# Minibinder substitutions against an OTU domain-containing protein

The target was an OTU domain-containing protein from Neoptera.

Target sequence: MTIDFLNVNGEMVSHIVVPITGDGACLFNSLSYLMYGTEQMAREIRKVIVSHVTKNWTEFSIMSHDNNGDNYMSSAEYFADMSQLYTYGGLCELVAAGQLFHYVFEVYHNYQLYERFGIEGYPVLRMRFTQNLSRGHFDVYLPNESEILIPQIDSWLLYSHCCEISTHPNSAMVLDCA

Starting binder: MKKYSEKELEEMMREFLKGKRDLSSYEFSPEDYELIMELLKEIYEEAIKKGKIDREYLRAMRPIYIAAYFAARR

Folding the sequences together gives this model.
Amino acid sequence: MTIDFLNVNGEMVSHIVVPITGDGACLFNSLSYLMYGTEQMAREIRKVIVSHVTKNWTEFSIMSHDNNGDNYMSSAEYFADMSQLYTYGGLCELVAAGQLFHYVFEVYHNYQLYERFGIEGYPVLRMRFTQNLSRGHFDVYLPNESEILIPQIDSWLLYSHCCEISTHPNSAMVLDCA
Amino acid sequence: MKKYSEKELEEMMREFLKGKRDLSSYEFSPEDYELIMELLKEIYEEAIKKGKIDREYLRAMRPIYIAAYFAARR
Repeated sequence: MTIDFLNVNGEMVSHIVVPITGDGACLFNSLSYLMYGTEQMAREIRKVIVSHVTKNWTEFSIMSHDNNGDNYMSSAEYFADMSQLYTYGGLCELVAAGQLFHYVFEVYHNYQLYERFGIEGYPVLRMRFTQNLSRGHFDVYLPNESEILIPQIDSWLLYSHCCEISTHPNSAMVLDCA
Repeated sequence: MKKYSEKELEEMMREFLKGKRDLSSYEFSPEDYELIMELLKEIYEEAIKKGKIDREYLRAMRPIYIAAYFAARR
């Protein structure tokens, strides 16, 4: 179990790192895990995002980039390439996700907030971005439930209980079986 | 918190994209950033319509458009 300490508004807050499959779809795999507790919805999330970008192409065209860092020249070109199962998604697709899904996605790089995607006021979901020379990778951050101090009956029972229950409200129904 | 005219912003953007101007010393208001986004969309469409694609020119728009997108939300 890997723990990272993130600078959340000036405070170092511990988070559990959930490793995400590094198969070119890691952005969509991460979004799927954050919203549904499983990577299995990644294809559907990609389809929804690609449709949204395509329908709003004038807003997104400048932000778009392929694996070479070049803009897509048309919405048709974007649709054809970004619909592919393992095409890397990035900032353009995160902006779209923040418009589509009623969450604020916070992306952290080197333990610092890179940017927020979404409308302030929605629940916050956190992601880790790591980058090497050729490409980046996204993983999921989950709140470390041991930081939730409950001045109640038994904090250690609550901790033990959380280990048996899903770590995220949206994913509570499916463990290991997803 | 200064406000620039649309003409001034367009000149700044076109000079920046040609490498003739550094934008780091300017302070833009949220309203300036909204105009910058609209101007860049127009410039982008203009560049696509020319039929001779300058990929470096198009790529130069992305960082300023992204910065404007988030700054206008703040």

All structures and binding effects reported here were predicted, not measured.

## Round 1: Y44→F/M61→A/Y69→M

Binder Y44, in helix 2, packed against target S61, I62 and N71 and hydrogen-bonded to the Y72 backbone. In binder helix 3, M61 grazed target I62, while Y69 lay against target V95 and hydrogen-bonded to Q99.

I'd call this variant a predicted loser for binding, so the starting design remained the current lead. F44 kept the packing, A61 met target I62, and M69 shifted to target M63. Both tyrosine hydrogen bonds vanished, as did binder Y65's bond to the target E59 backbone, probably outweighing new contacts elsewhere.

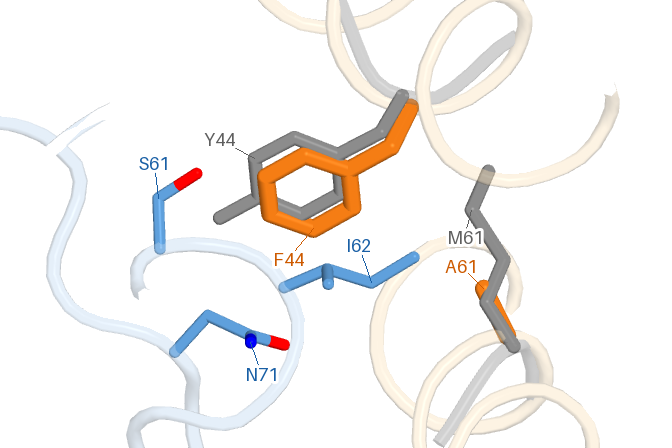
Y44→F/M61→A near target S61, I62 and N71, with the old binder overlaid on the new pose (old side chains gray, new orange, target blue). Here and below, any dashes link polar atoms that lie close in one sampled model; the discussion ignores those that don't recur across predictions.

## Round 2: Y44→L/I66→K/R74→H

Besides Y44, this round changed binder I66, which touched target M63 and L91, and the terminal R74, salt-bridged to target E115.

The variant was strongly affinity-reducing in the model. Of the old partners, L44 kept only target I62, K66 only L91, and H74 none. Lost ring packing, a charge on a hydrophobic patch and the broken salt bridge could each have contributed.

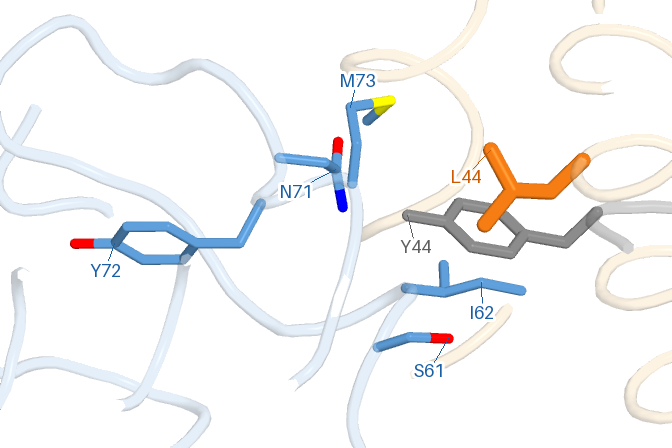
Y44→L beside target S61, I62, N71, Y72 and M73.

## Round 3: L40→F/R62→M/Y69→N

Binder L40 brushed target I62, and Y69 contacted target V95 and Q99. Binder R62 rested on target M63 and H65 and hydrogen-bonded to the S64 and G69 backbones.

With these substitutions, the binder was predicted to hold the target far less firmly. No reliable pose emerged. Methionine cannot donate arginine's hydrogen bonds and asparagine lacks tyrosine's reach, so either may have mattered.

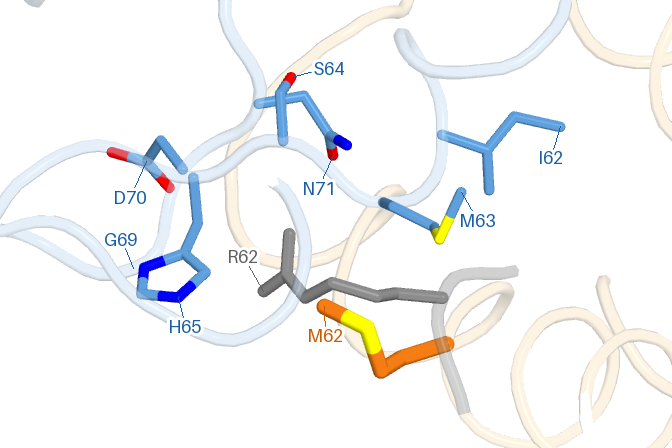
R62→M overlaid on the earlier pose, near target M63, S64, H65 and G69.

## Round 4: E45→R/Y69→F/F70→N

Binder E45 skimmed target T58, Y69 bonded to target Q99, and F70 lay across target strand residues E115 and F117.

I'd call this one a heavy loser for predicted binding. Its placement was uncertain, but removing Y69's hydroxyl and F70's ring plausibly weakened this end of helix 3.

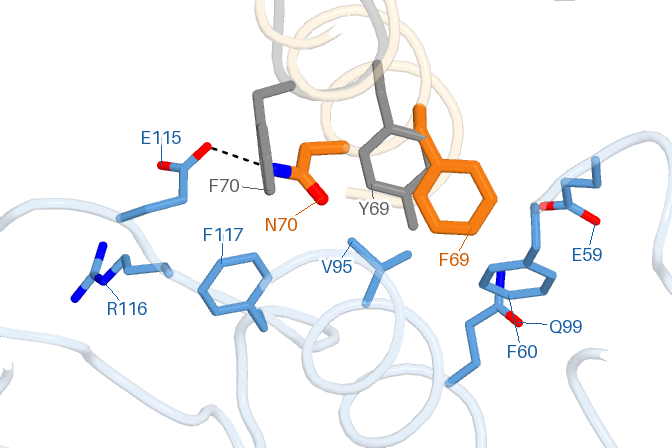
F70→N/Y69→F with target V95, Q99, E115 and F117.

## Round 5: S25→E/R55→K/Y65→K

Binder loop residue S25 had no lasting target contact, and R55 leaned on target D70. Binder Y65 covered target I62 and M63 while bonding to the E59 backbone.

Computed affinity dropped sharply, and the complex had no dependable arrangement. I suspected K65 most, since it put a flexible, charged chain where a ring had covered hydrophobic residues.

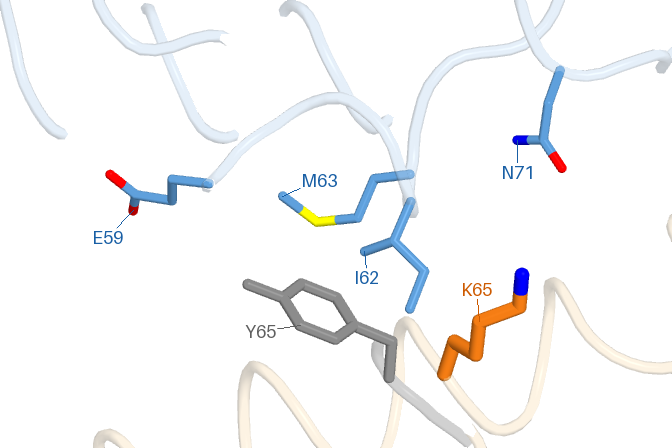
Y65→K near target E59, I62, M63 and N71.

## Round 6: L9→S/R55→K/Y69→M

Binder L9, in helix 1, made no steady target contact. R55 touched target D70, and Y69 met target V95 and Q99.

The modelled binder held the target less firmly. S9 stayed off the interface and K55 only grazed target D70. M69 packed against target M63 and V95, but the bonds to target Q99 and E59 disappeared as in round 1, suggesting that packing alone could not replace tyrosine.

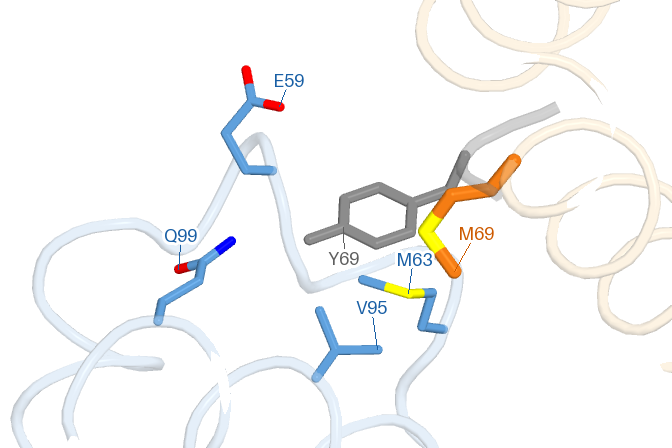
Y69→M among target E59, M63, V95 and Q99.

## Round 7: I48→D/R59→F/R74→M

Binder I48 sat against target M73. Binder R59 and R74 formed salt bridges with target D70 and E115, respectively.

I'd call this a major predicted loss, with no trustworthy pose. Removing both positive charges while placing a carboxylate beside methionine probably mismatched several sites at once.

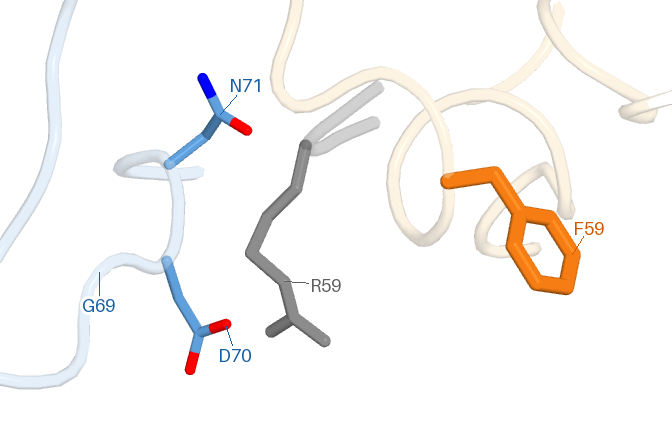
R59→F overlaid on the earlier pose beside target G69, D70 and N71.

## Round 8: M61→A/Y65→F/R73→K

Binder M61 lightly touched target I62, R73 had no stable partner, and Y65 bonded to the target E59 backbone.

The combination was predicted to reduce affinity greatly and could not be placed confidently. A61 and K73 each appeared in other variants that retained a pose, pointing tentatively to Y65's missing hydroxyl.

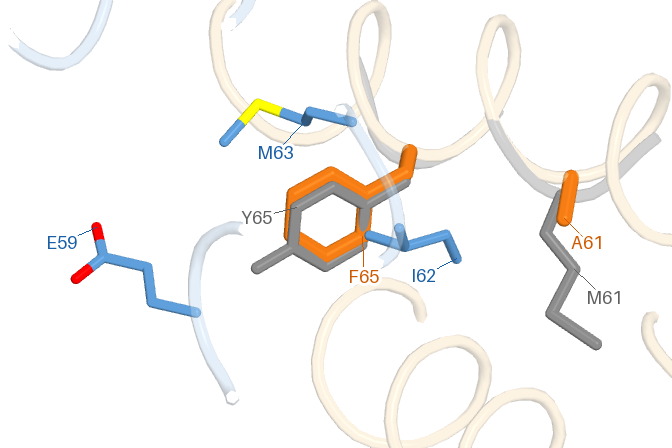
Y65→F/M61→A with target E59, I62 and M63.

## Round 9: L40→V/F70→I/R73→Y

Binder L40 was marginal at target I62 and R73 lacked a steady contact, whereas F70 packed against target E115 and F117.

The binder was expected to grip much more weakly, and its pose was unresolved. Branched isoleucine may have been a poor substitute for F70's flat ring, though its effect was not isolated.

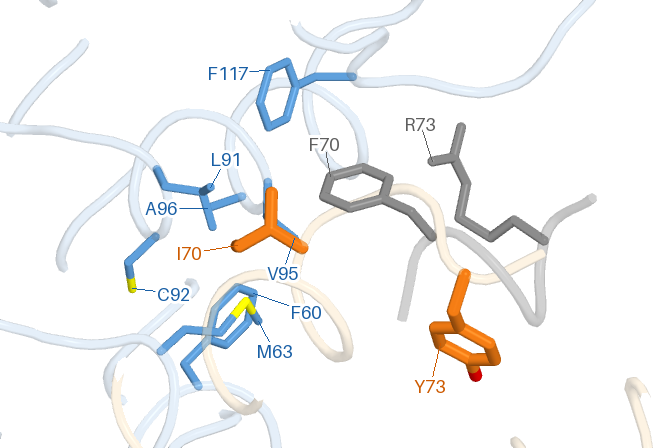
F70→I/R73→Y overlaid on the earlier pose, near target L91, V95 and F117.

## Round 10: K41→M/Y44→I/Y69→F

Binder K41 grazed target T58, E59 and I62. Y44 and Y69 supplied rings and hydrogen bonds, to target Y72 and Q99 respectively.

I'd call this a substantial loser for modelled binding. No convincing pose formed. Losing the ring at 44, as in round 2, and the hydroxyl at 69, as in round 4, were both plausible causes.

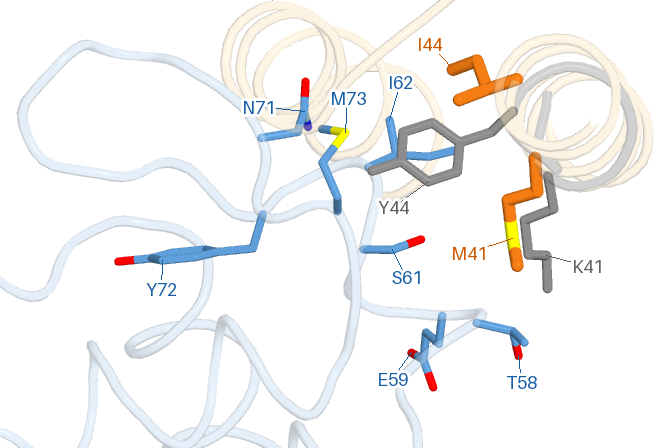
Y44→I/K41→M overlaid on the earlier pose, near target T58, S61, I62 and N71.

## Round 11: M12→A/F16→A/K41→R

Binder M12 and F16, in helix 1, had no steady target contacts. K41 only brushed target T58, E59 and I62.

The change was affinity-enhancing in the prediction, and this variant became the current lead. R41 packed against target T58, and binder R62 gained contact with target I62. The longer arginine may have helped; the alanines stayed off the interface, so contacts could not explain any contribution from them.

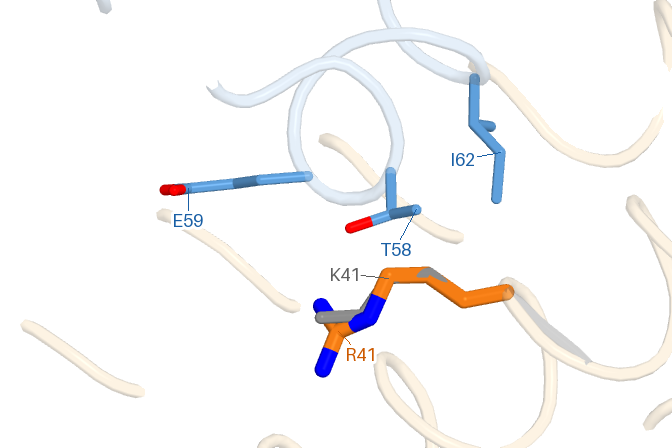
K41→R near target T58, E59 and I62, with the old binder overlaid on the new pose.

## Round 12: R41→I/Y44→F/E45→N

Binder R41 rested on target T58, which E45 grazed. Y44 still packed against target S61, I62 and N71 and bonded to the Y72 backbone.

With these substitutions, the binder was predicted to hold the target more firmly, and all three were carried into the current lead. I41 kept the T58 contact, F44 kept the ring packing, and N45 had no steady partner. Binder Y69 gained target M63, although R62 lost its bond to target S64.

Isoleucine may suit threonine's methyl group. F44 had also appeared in the losing round 1, so its hydroxyl looked dispensable, but no single substitution could be credited.

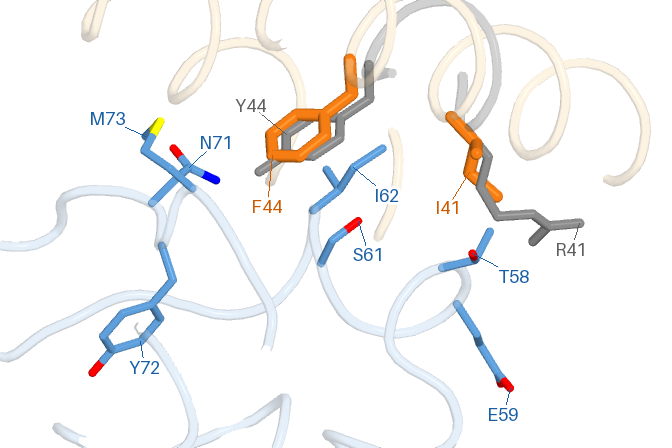
Y44→F/R41→I with target T58, S61, I62, N71 and Y72.

## Round 13: E34→K/M61→A/R73→K

Binder E34 and R73 had no persistent target contacts, and M61 skimmed target I62.

I'd call this a predicted loser against the current lead. K34 stayed off the interface, A61 packed against target I62, and K73 bonded to the target G118 backbone. However, binder Y65 and Y69 lost their bonds to target E59 and Q99, suggesting an unfavorable shift of helix 3.

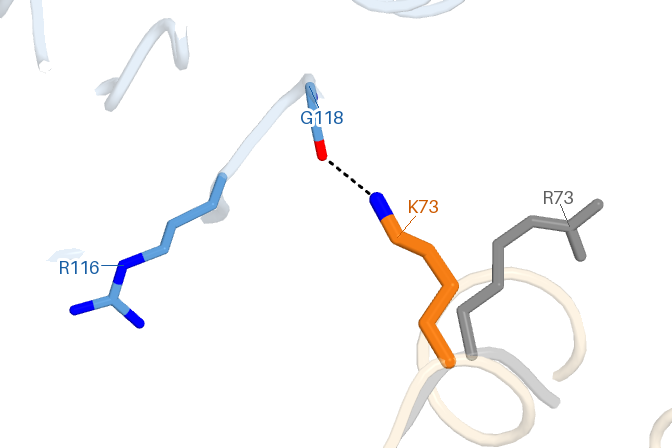
R73→K beside target R116 and G118.

## Round 14: E10→K/Y69→M/R73→K

Binder E10 and R73 lacked steady partners. Y69 now touched target M63 and V95 as well as bonding to Q99.

Modelled affinity fell steeply. K10 remained unpaired, M69 kept the packing, and K73 gained a salt bridge to target E115 and a bond to the R116 backbone. These apparently could not offset losing the bonds to target Q99 and E59 and binder I41's contact with T58.

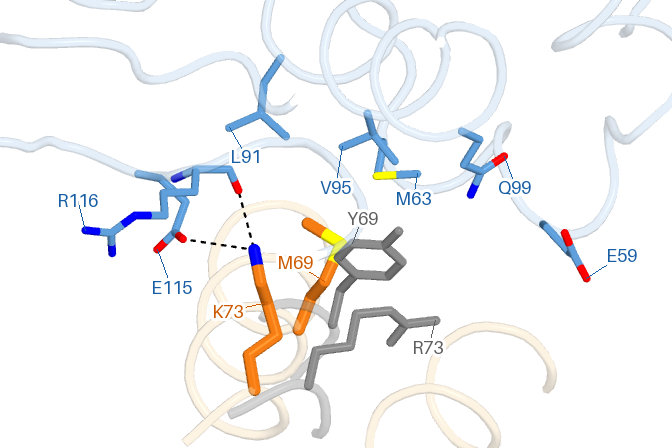
Y69→M/R73→K with target M63, V95, Q99, E115 and R116.

## Round 15: R62→A/Y65→H/F70→Q

Binder R62 engaged target M63, H65 and G69. Y65 contacted target E59, I62 and M63, and F70 covered target L91, E115 and F117.

The binder's predicted hold became far weaker, with no credible pose. Smaller or more polar side chains probably stripped away much of helix 3's packing.

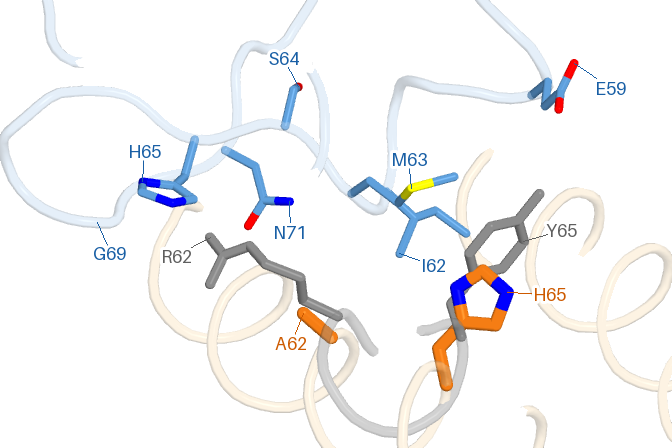
R62→A/Y65→H overlaid on the earlier pose, near target E59, I62, M63, H65 and G69.

## Round 16: Y65→N/I66→P/R74→Q

Binder Y65 lay on target I62 and M63, I66 touched target L91, and R74 paired with target E115.

I'd call this a large predicted loss, again without a reliable pose. Proline probably disrupted helix 3, on top of the missing ring and charge.

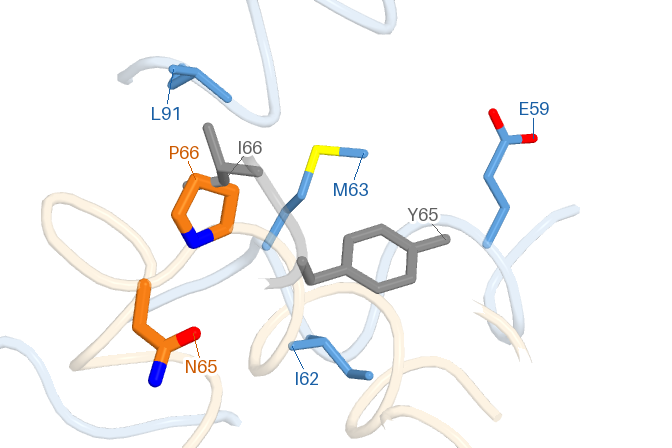
Y65→N/I66→P overlaid on the earlier pose, near target E59, I62, M63 and L91.

## Final design and what the predictions favored

The best design came from round 12 and differed from the start by M12→A/F16→A/K41→I/Y44→F/E45→N. Its predicted binding was far better than the start's, with a confidently modelled interface.

Final binder: MKKYSEKELEEAMREALKGKRDLSSYEFSPEDYELIMELLIEIFNEAIKKGKIDREYLRAMRPIYIAAYFAARR

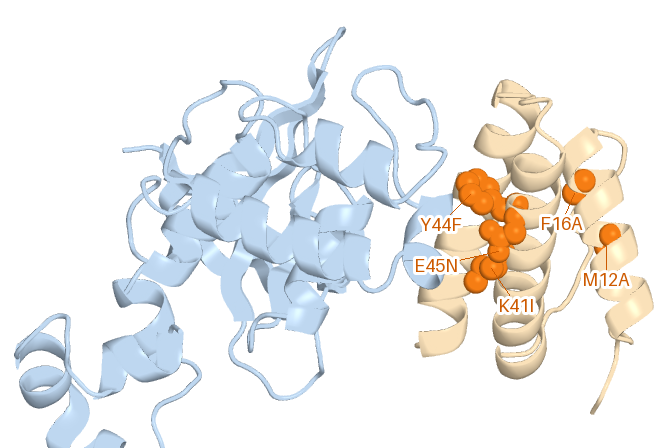
The final complex, with the target pale blue, the binder pale orange and side chains that differ from the start as orange spheres.

Substitutions always came in groups, so preferences at single positions remained inferences. On binder helix 2, the predictions favored isoleucine at 41 against target T58 and an aromatic ring at 44 against target S61, I62 and N71. Hydrophobic binder residues I48, I53 and L58 surrounded target M73.

Helix 3 carried most of the interface. The predictions favored tyrosines at binder 65 and 69, packing around target M63 and bonding to the E59 backbone and Q99, with I66 and F70 covering target L91 and F117. They also favored arginines at binder 55 and 59 for target D70, at 62 for the target loop around H65 and G69, and at 74 for target E115.

The changes to avoid, by these predictions, were replacing either helix 3 tyrosine, removing the ring at 44 or 70, putting charge on hydrophobic contacts, neutralizing the interface arginines and placing proline in the helix. New contacts at binder 73 did not compensate when the tyrosine hydrogen bonds were lost.